# Fitting an antibody Fv to small, acid-soluble spore protein I

The site on small, acid-soluble spore protein I from Paenibacillaceae posed a problem of mixed chemistry. Its helices and loops carried many acidic side chains, a few basic ones and several hydrophobic groups, so a binder had to cover nonpolar surface while accommodating charges of both signs.

Target sequence: MNLNLRQAIVQRVTDKTDEEIFEIIADSVDGEERVLPGLGVLFEIIWKNSGSDVQNQLVTTLREHLA

Starting Fv: VH: QVQLVQSGAEVKKPGSSVKVSCKASGGTSSSYKLGWVRQAPGQGLEWVGSVKSANGKTNYARKFQGRVTITADKSSNIAYMELTSLRFEDTAVYYCARSLYLYEDDEAPLSRRFMAVWGQGTTVTVSS VL: QSALTQPPSASGSPGQSVTISCTGTYNDDGSLVLISWYQQHAGKVPKLMIFEASKRPSGVPDRFSGSKSGNTASLTVSGLQAEDEADYYCSSRVVRERITVFGGGTKLTVL

Folding the sequences together gives this model.
């Protein structure tokens, strides 16, 4: 049974507590490249459901660490 | 499909060091998370620590901090656990274990922290 | 540091159900995080039976089930069979320390 990527990621985290979601994200960082699409879906969800102040803060943090 | 093969049994004196190897064969990923778990005779499982091969980051259980060094060599697919200042209570079977991730089986591509593949174990005996 | 608490033993007759508990308070909200269960037959390496509290890896029979409520996780073995006789260990993540802890283990005897 195959789900599209967005559905699979949502299903993975929907039944998780905030602490469990934190652990999953933290453990995925510096992991296999195959987890990068999953992190991408989570970032997309956060982005789409954030106001412009949060979006700007995310961009600022990213800019400050690009090199 | 990933198999983990560990180095052979060791007999060591108190105060010395041991270095156990764990070689992965099969599988397709160059980045992985590897955990080390030990089991003293007649006792339960005890987590020692882990390493992410991508950047060498380690985490150790508090009781081993300062005595254990875990490393991974991505180019050879060999990981090592070194335990120093050995004591009689370090006598145990030491296992390496690796998380597997299965994208094409409807698994979400985020990290899963569980030990699906285990090495055969390496017996370390500390005796005088 | 302490292990997660499991009963040291459990038993049942063939065909019955047995539930093994696992409790601990290692995380800030008192909850268990990403619970796994491992089976170990005498002289063998551990085998993953349950991950993320209730999920079964491929090849594990559906008579093994897991659940979690608050700081307690449970492994239930239904339709108990002789080959289920083994030691069972739970594990949880400790989020702040980025480590794993195991329970003390439960010896399951099939009568």
């Amino acid at each position: 049974m195959n789900l599209n990527l967005r559905q699979a990621i949502v299903q993975r985290v929907t039944d998780k507590t905030d602490e469990e979601i934190f652990e999953i994200i933290a453990d995925s960082v510096d992991g296999e490249e195959r987890v990068l699409p999953g992190l991408g879906v989570l970032f997309e969800i956060i982005w789409k459901n954030s106001g412009s102040d949060v979006q700007n803060q995310l961009v600022t943090t990213l800019r400050e660490h690009l090199a | 499909q990933v198999q983990l093969v560990q180095s052979g049994a060791e007999v060591k004196k108190p105060g010395s060091s041991v270095k156990v190897s764990c070689k992965a064969s099969g599988g397709t990923s160059s980045s992985y998370k590897l955990g080390w778990v030990r089991q003293a005779p007649g006792q339960g499982l005890e987590w020692v620590g882990s390493v992410k091969s991508a950047n060498g980051k380690t985490n150790y259980a508090r009781k081993f901090q300062g005595r254990v060094t875990i490393t991974a060599d991505k180019s050879s697919n060999i990981a090592y656990m070194e335990l120093t200042s050995l004591r009689f209570e370090d006598t145990a079977v030491y296992y390496c274990a690796r998380s597997l991730y299965l994208y094409e089986d409807d698994e979400a591509p985020l990290s899963r922290r569980f030990m699906a593949v285990w090495g055969q174990g390496t017996t370390v005996t500390v005796s005088s | 540091q302490s292990a997660l608490t499991q009963p040291p033993s459990a038993s049942g007759s063939p065909g019955q159900s047995v539930t093994i508990s696992c409790t601990g308070t290692y995380n800030d909200d008192g909850s268990l995080v990403l619970i796994s269960w491992y089976q170990q037959h005498a002289g063998k390496v551990p085998k993953l039976m349950i991950f993320e509290a209730s999920k079964r890896p491929s090849g594990v029979p559906d008579r093994f089930s897991g659940s979690k409520s608050g700081n307690t996780a449970s492994l239930t073995v239904s339709g108990l069979q002789a080959e289920d006789e083994a030691d069972y260990y739970c594990s949880s993540r400790v989020v702040r320390e980025r480590i794993t802890v195991f329970g003390g283990g439960t010896k399951l005897t099939v009568l």

The structures were computed, and every binding outcome is a prediction from those models rather than a measurement. Numbering is sequential along each chain. Binder residues are marked VH or VL, and "the reference" means the best design at that point.

## 1. VH S31N/E104Y

The VH S31N/E104Y design was probably a worse binder than the start. VH S31 in CDR-H1 had rested against target E32, while VH E104 in CDR-H3 had no stable contact. The variant could not be placed reliably, leaving no new contacts to explain the result or assign it to either replacement. The start remained the reference.

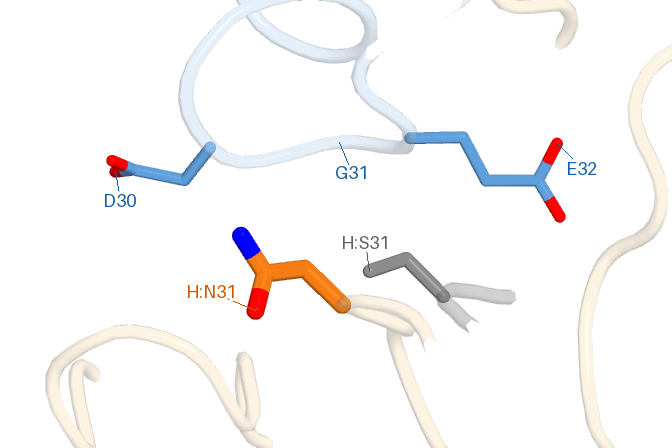
VH S31N near target D30, G31 and E32, with the old side chain gray, the new one orange and target residues blue. Each close-up shows one of several predicted models, with close polar atoms joined by dashes; the text follows the consensus of the predictions, so the two can differ.

## 2. VH A108D/R113V

In the modeling, VH A108D/R113V appeared to boost binding, and it became the reference. Both positions lay in CDR-H3. VH A108 had packed against target A8, I9 and R12, whereas the aspartate only grazed these and R34. The valine gave up the salt bridge from VH R113 to target D27 and formed no lasting contact.

Those local losses did not explain an improvement, but contacts also shifted along the loop. VH Y103 and D105 gained backbone hydrogen bonds with target R34, and VH L110 picked up target V35 while losing packing on R12 and L39. A reseated loop may have helped, though neither replacement was tested alone.

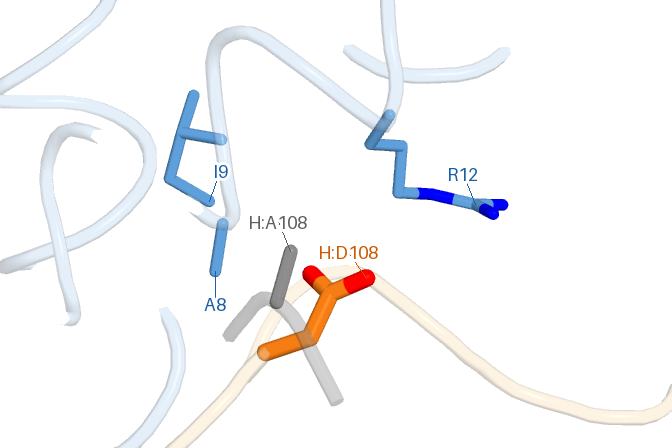
VH A108D beside target A8, I9 and R12.

## 3. VH R112L with VL E52Q

Modeled together, VH R112L and VL E52Q appeared to impair binding severely, and both were dropped. In the reference, VH R112 in CDR-H3 formed a salt bridge with target D27, and VL E52 in CDR-L2 formed one with target R12. Both replacements removed a charge, and no trustworthy pose emerged. Losing those pairings was a plausible cause, but their separate importance remained unknown.

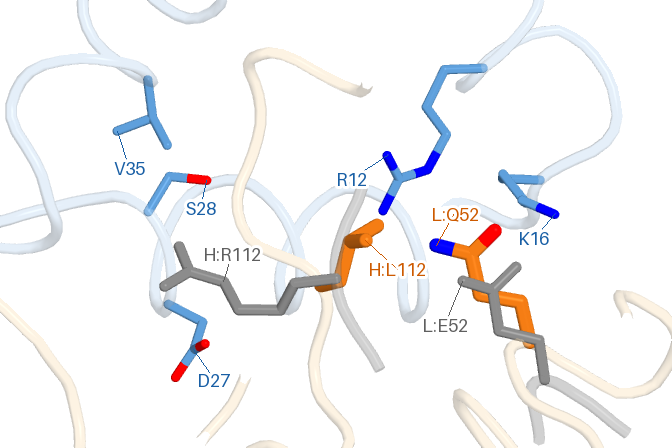
VL E52Q and VH R112L with target R12, K16, D27, S28 and V35.

## 4. VH P109Y

After VH P109Y, the predicted interface was more stable, making this the new reference. The CDR-H3 proline had touched only target L5. Tyrosine kept that contact, reached target R34 and P37, and formed a main-chain hydrogen bond with target G38.

The ring offered more packing surface, and replacing proline also supplied a backbone NH, so both features may have contributed. Elsewhere, VH R98 gained a salt bridge with target E32, although the backbone bonds to R34 acquired in design 2 disappeared.

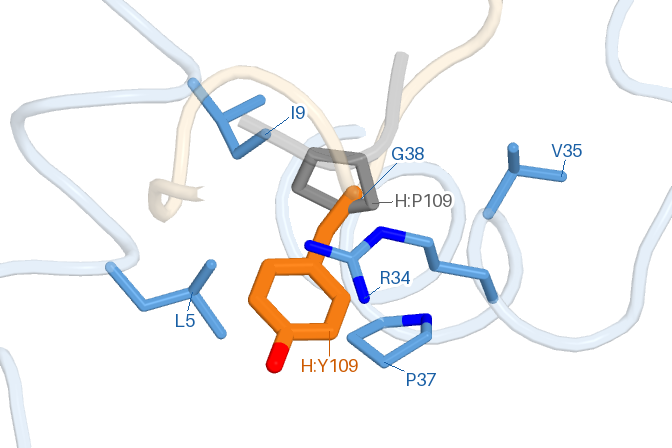
VH P109Y among target L5, I9, R34, V35, P37 and G38.

## 5. VL L34K

The VL L34K form was predicted to grip the target less tightly and was not kept. The CDR-L1 leucine had lain against target K16, E20, E23 and I24, with a backbone hydrogen bond to E20. Lysine formed salt bridges with target E23 and D27 but retained packing only on E23. Meanwhile, VH K33 lost its own salt bridge to target D27.

The new charge pairs apparently did not repay the lost packing. Even charged residues have nonpolar stems, which a leucine can cover well.

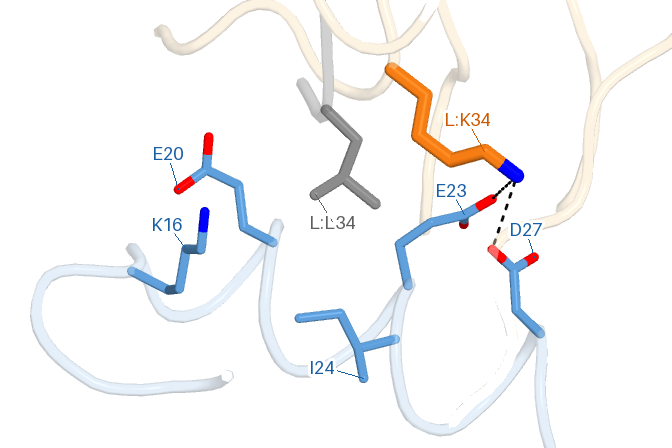
VL L34K with target K16, E20, E23, I24 and D27.

## 6. VH S31N with VL L34Y

VH S31N with VL L34Y likely disfavored complex formation, so the reference stood. At VH 31, asparagine skimmed target G31 and E32 just as serine had. The VL tyrosine packed on target E20, E23 and I24 and hydrogen-bonded to the E20 backbone, but lacked leucine's contact with K16.

VL E52 also lost its packing and salt bridge with target K16. The larger ring may have disturbed that corner, although the pairing prevented a firm attribution.

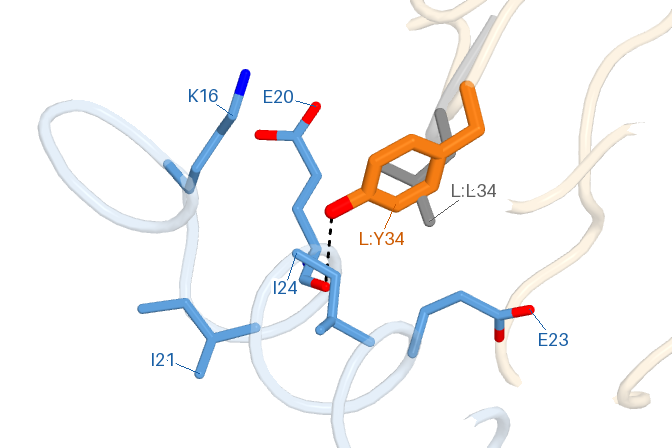
VL L34Y near target K16, E20, I21, E23 and I24.

## 7. VH D106L with VL G30E

Combining VH D106L with VL G30E gave what was probably a better binder, and both were carried forward. In CDR-H3, the aspartate had packed on target L5, and leucine covered both N4 and L5. A nonpolar group plausibly suited that surface better than a carboxylate.

Neither glycine nor glutamate at VL 30 in CDR-L1 held a stable target contact. Nearby, however, VL V33 gained packing on target E19, and VL D28 was no longer close to that like charge. Either replacement, or both, could have produced the gain.

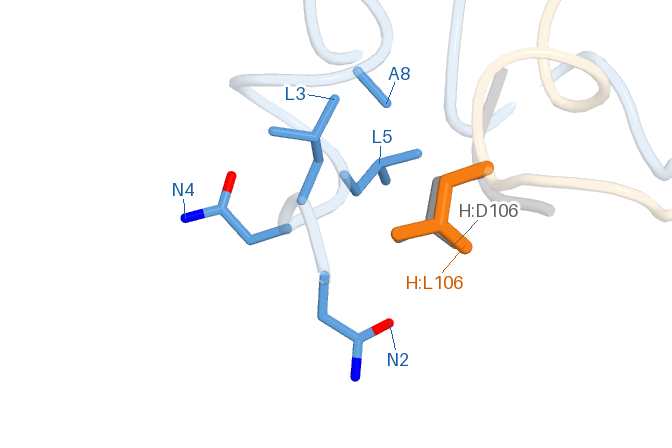
VH D106L beside target N2, L3, N4, L5 and A8.

## 8. VL V33K

By the calculation, VL V33K appeared to compromise binding badly, and it was discarded. The CDR-L1 valine had sat against target E19, E20 and E23. Lysine might have seemed a natural partner for those acids, yet the variant had no dependable pose. The position may have required a compact packing group, but there were no new contacts to confirm this.

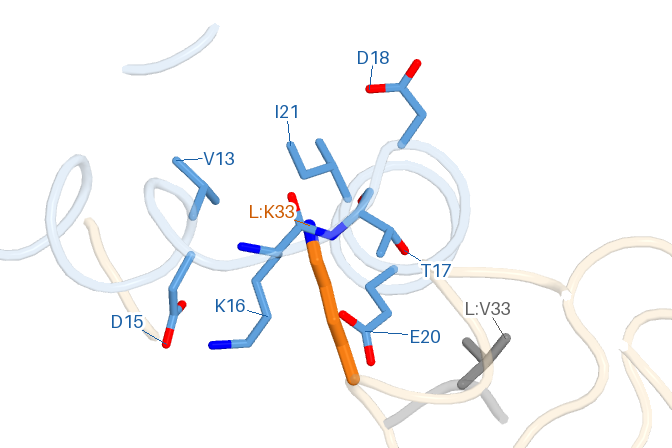
VL V33K laid onto the earlier design's pose, with target V13, D15, K16, T17, D18, E20 and I21.

## 9. VH S111G

When VH S111G was modeled, it appeared to leave binding about the same, and serine stayed in the reference. This CDR-H3 residue had hydrogen-bonded to target D27 and packed on D27 and S28. Glycine lost those contacts but preserved the backbone hydrogen bonds with target R12 and S28. That suggested the main chain did most of the useful work here.

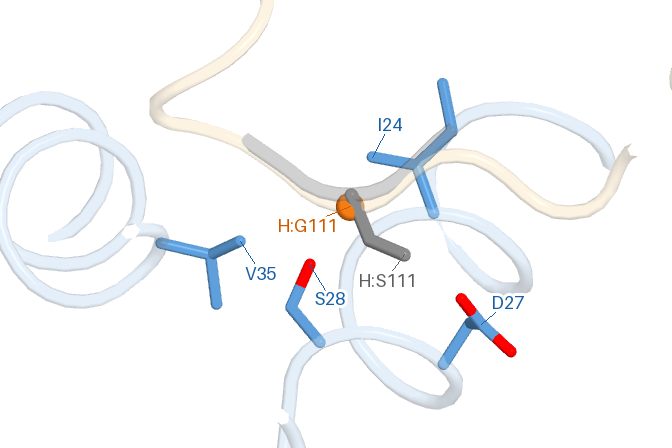
VH S111G near target I24, D27, S28 and V35.

## 10. VH F114Y with VL L34K

The interface after VH F114Y with VL L34K was predicted to be far less stable, and neither was retained. VH F114 in CDR-H3 had no persistent target contact, while VL L34 now packed on target K16, E20 and I24. The variant did not settle into a reliable pose. Design 5 made the lysine a suspect, but an effect of the added hydroxyl could not be excluded.

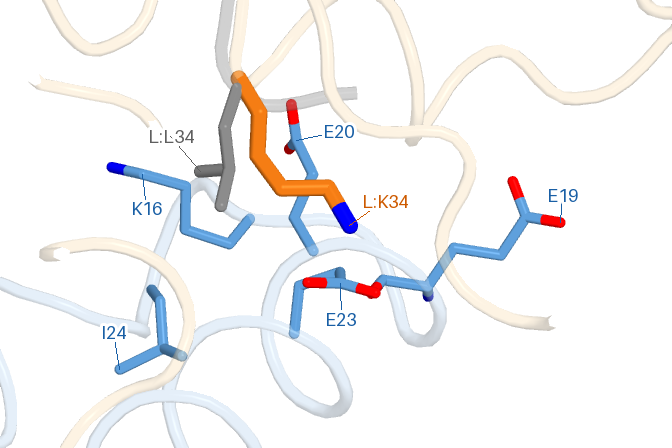
VL L34K laid onto the earlier design's pose, with target K16, E19, E20, E23 and I24.

## 11. VL L34K

With VL L34K alone, the current reference was expected to grip the target far less tightly, so leucine stayed. No credible pose showed what replaced its packing on target K16, E20 and I24. The lysine was thus enough for a large predicted loss without VH F114Y. Its penalty was steeper than in design 5, suggesting that the cost depended on the surrounding sequence.

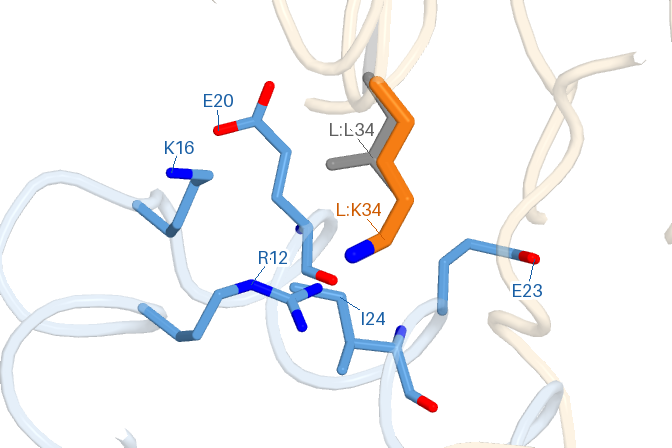
VL L34K laid onto the earlier design's pose, with target R12, K16, E20, E23 and I24.

## 12. VH S31N with VL L34K

VH S31N with VL L34K likely disfavored complex formation strongly and was set aside. VH S31 had only brushed target G31 and E32, whereas VL L34 had been well seated. The variant's placement was again uncertain. Asparagine evidently did not rescue the lysine, and because VH S31N never appeared alone, its own effect stayed unresolved.

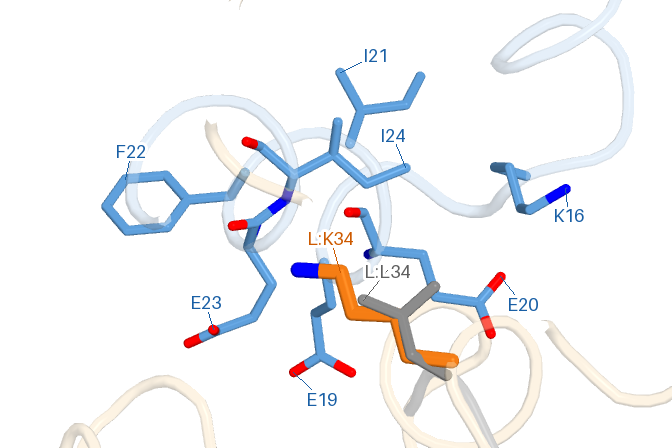
VL L34K laid onto the earlier design's pose, with target K16, E19, E20, I21, F22, E23 and I24.

## 13. VH Y101P with VL L34K

Pairing VH Y101P with VL L34K probably made a much worse binder, leaving the reference unchanged. In CDR-H3, tyrosine had packed on target E32 and R34, and proline kept only R34. The lysine exchanged leucine's packing and backbone hydrogen bond for a salt bridge with target D27.

VL R93 also gained a bridge to target D27, while VH S111 lost its hydrogen bond there. As in design 5, added charge pairs seemed a poor substitute for close fit. The proline's share could not be separated.

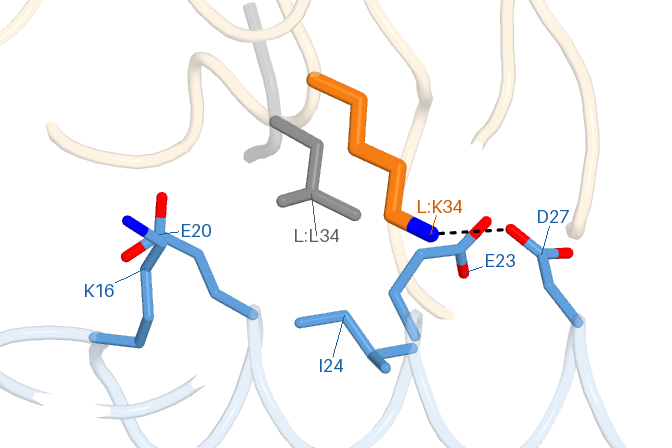
VL L34K with target K16, E20, E23, I24 and D27.

## 14. VH L110F

According to the model, VH L110F appeared to weaken binding, and it was not adopted. This CDR-H3 leucine had nestled among target I9, I24, G38, L39 and L42. Phenylalanine kept most of these and added target R12 and V13, but lost L39 and the backbone hydrogen bond with R12.

VH E107 lost its backbone bond with target R12 as well, although VH D108 gained a salt bridge there. The rigid ring probably fitted the hydrophobic patch only by shifting the loop.

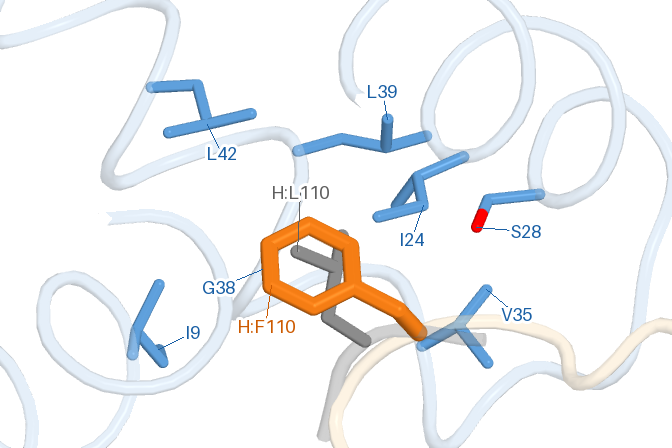
VH L110F among target I9, I24, S28, V35, G38, L39 and L42.

## 15. VH S111E

As modeled, VH S111E appeared to impair binding greatly, and the reference was kept. Glutamate preserved the backbone bonds with target R12 and S28 and the packing on D27 and S28, but lost serine's hydrogen bond to D27. VH K33 and K52 also lost packing on target D27 and D30, respectively.

Glycine had given up the same hydrogen bond with little predicted effect. The likelier problem was therefore a larger, negatively charged side chain pressed against target D27.

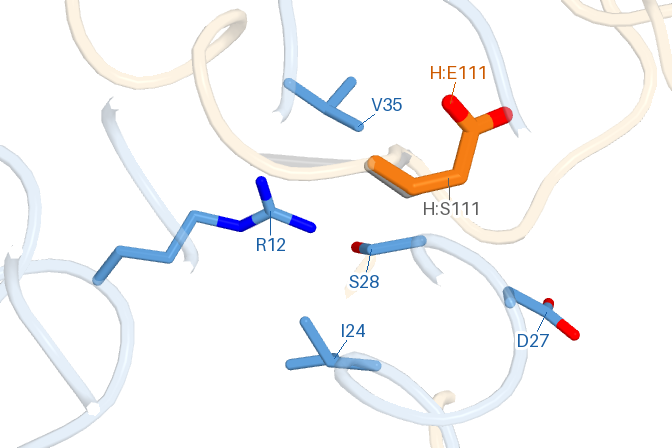
VH S111E near target R12, I24, D27, S28 and V35.

## What the predictions favored

The best overall was design 7, carrying VH D106L/A108D/P109Y/R113V and VL G30E. It was predicted to bind far better than the start, with moderate confidence in the modeled interface.

Final Fv: VH: QVQLVQSGAEVKKPGSSVKVSCKASGGTSSSYKLGWVRQAPGQGLEWVGSVKSANGKTNYARKFQGRVTITADKSSNIAYMELTSLRFEDTAVYYCARSLYLYEDLEDYLSRVFMAVWGQGTTVTVSS VL: QSALTQPPSASGSPGQSVTISCTGTYNDDESLVLISWYQQHAGKVPKLMIFEASKRPSGVPDRFSGSKSGNTASLTVSGLQAEDEADYYCSSRVVRERITVFGGGTKLTVL

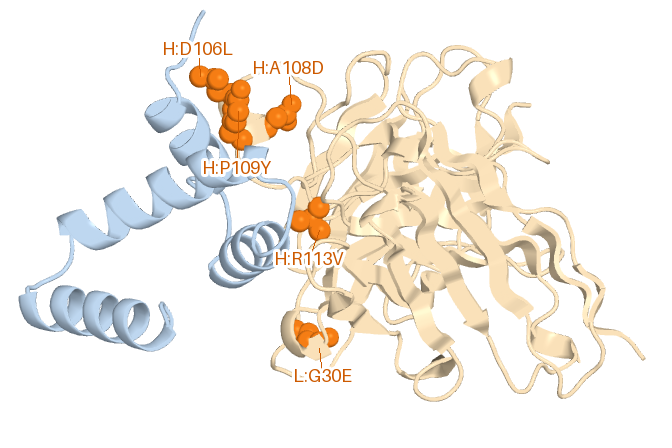
The whole final complex, with the target pale blue, the binder pale orange and side chains that differ from the start as orange spheres.

The predictions favored a CDR-H3 that covered the target's hydrophobic surface while preserving backbone hydrogen bonds. That meant tyrosine over proline at VH 109, leucine over phenylalanine at VH 110, and a small, uncharged residue at VH 111. Leucine at VH 106 suited the surface around target L5, though it was only tested alongside VL G30E.

In CDR-L1, the models preferred valine at VL 33 and leucine at VL 34, despite the acidic surroundings. Complementary charges sat around this packing: VH K33 with target D27, VH R98 with E32, VL E52 with R12 and K16, VL K68 with E20, and VL R93 and R98 with E23. None of these was tested individually.

The changes to avoid, by these predictions, were lysine at VL 33 or 34, an aromatic ring crowding VH 110, glutamate at VH 111 beside target D27, and neutralizing VH R112 and VL E52 together.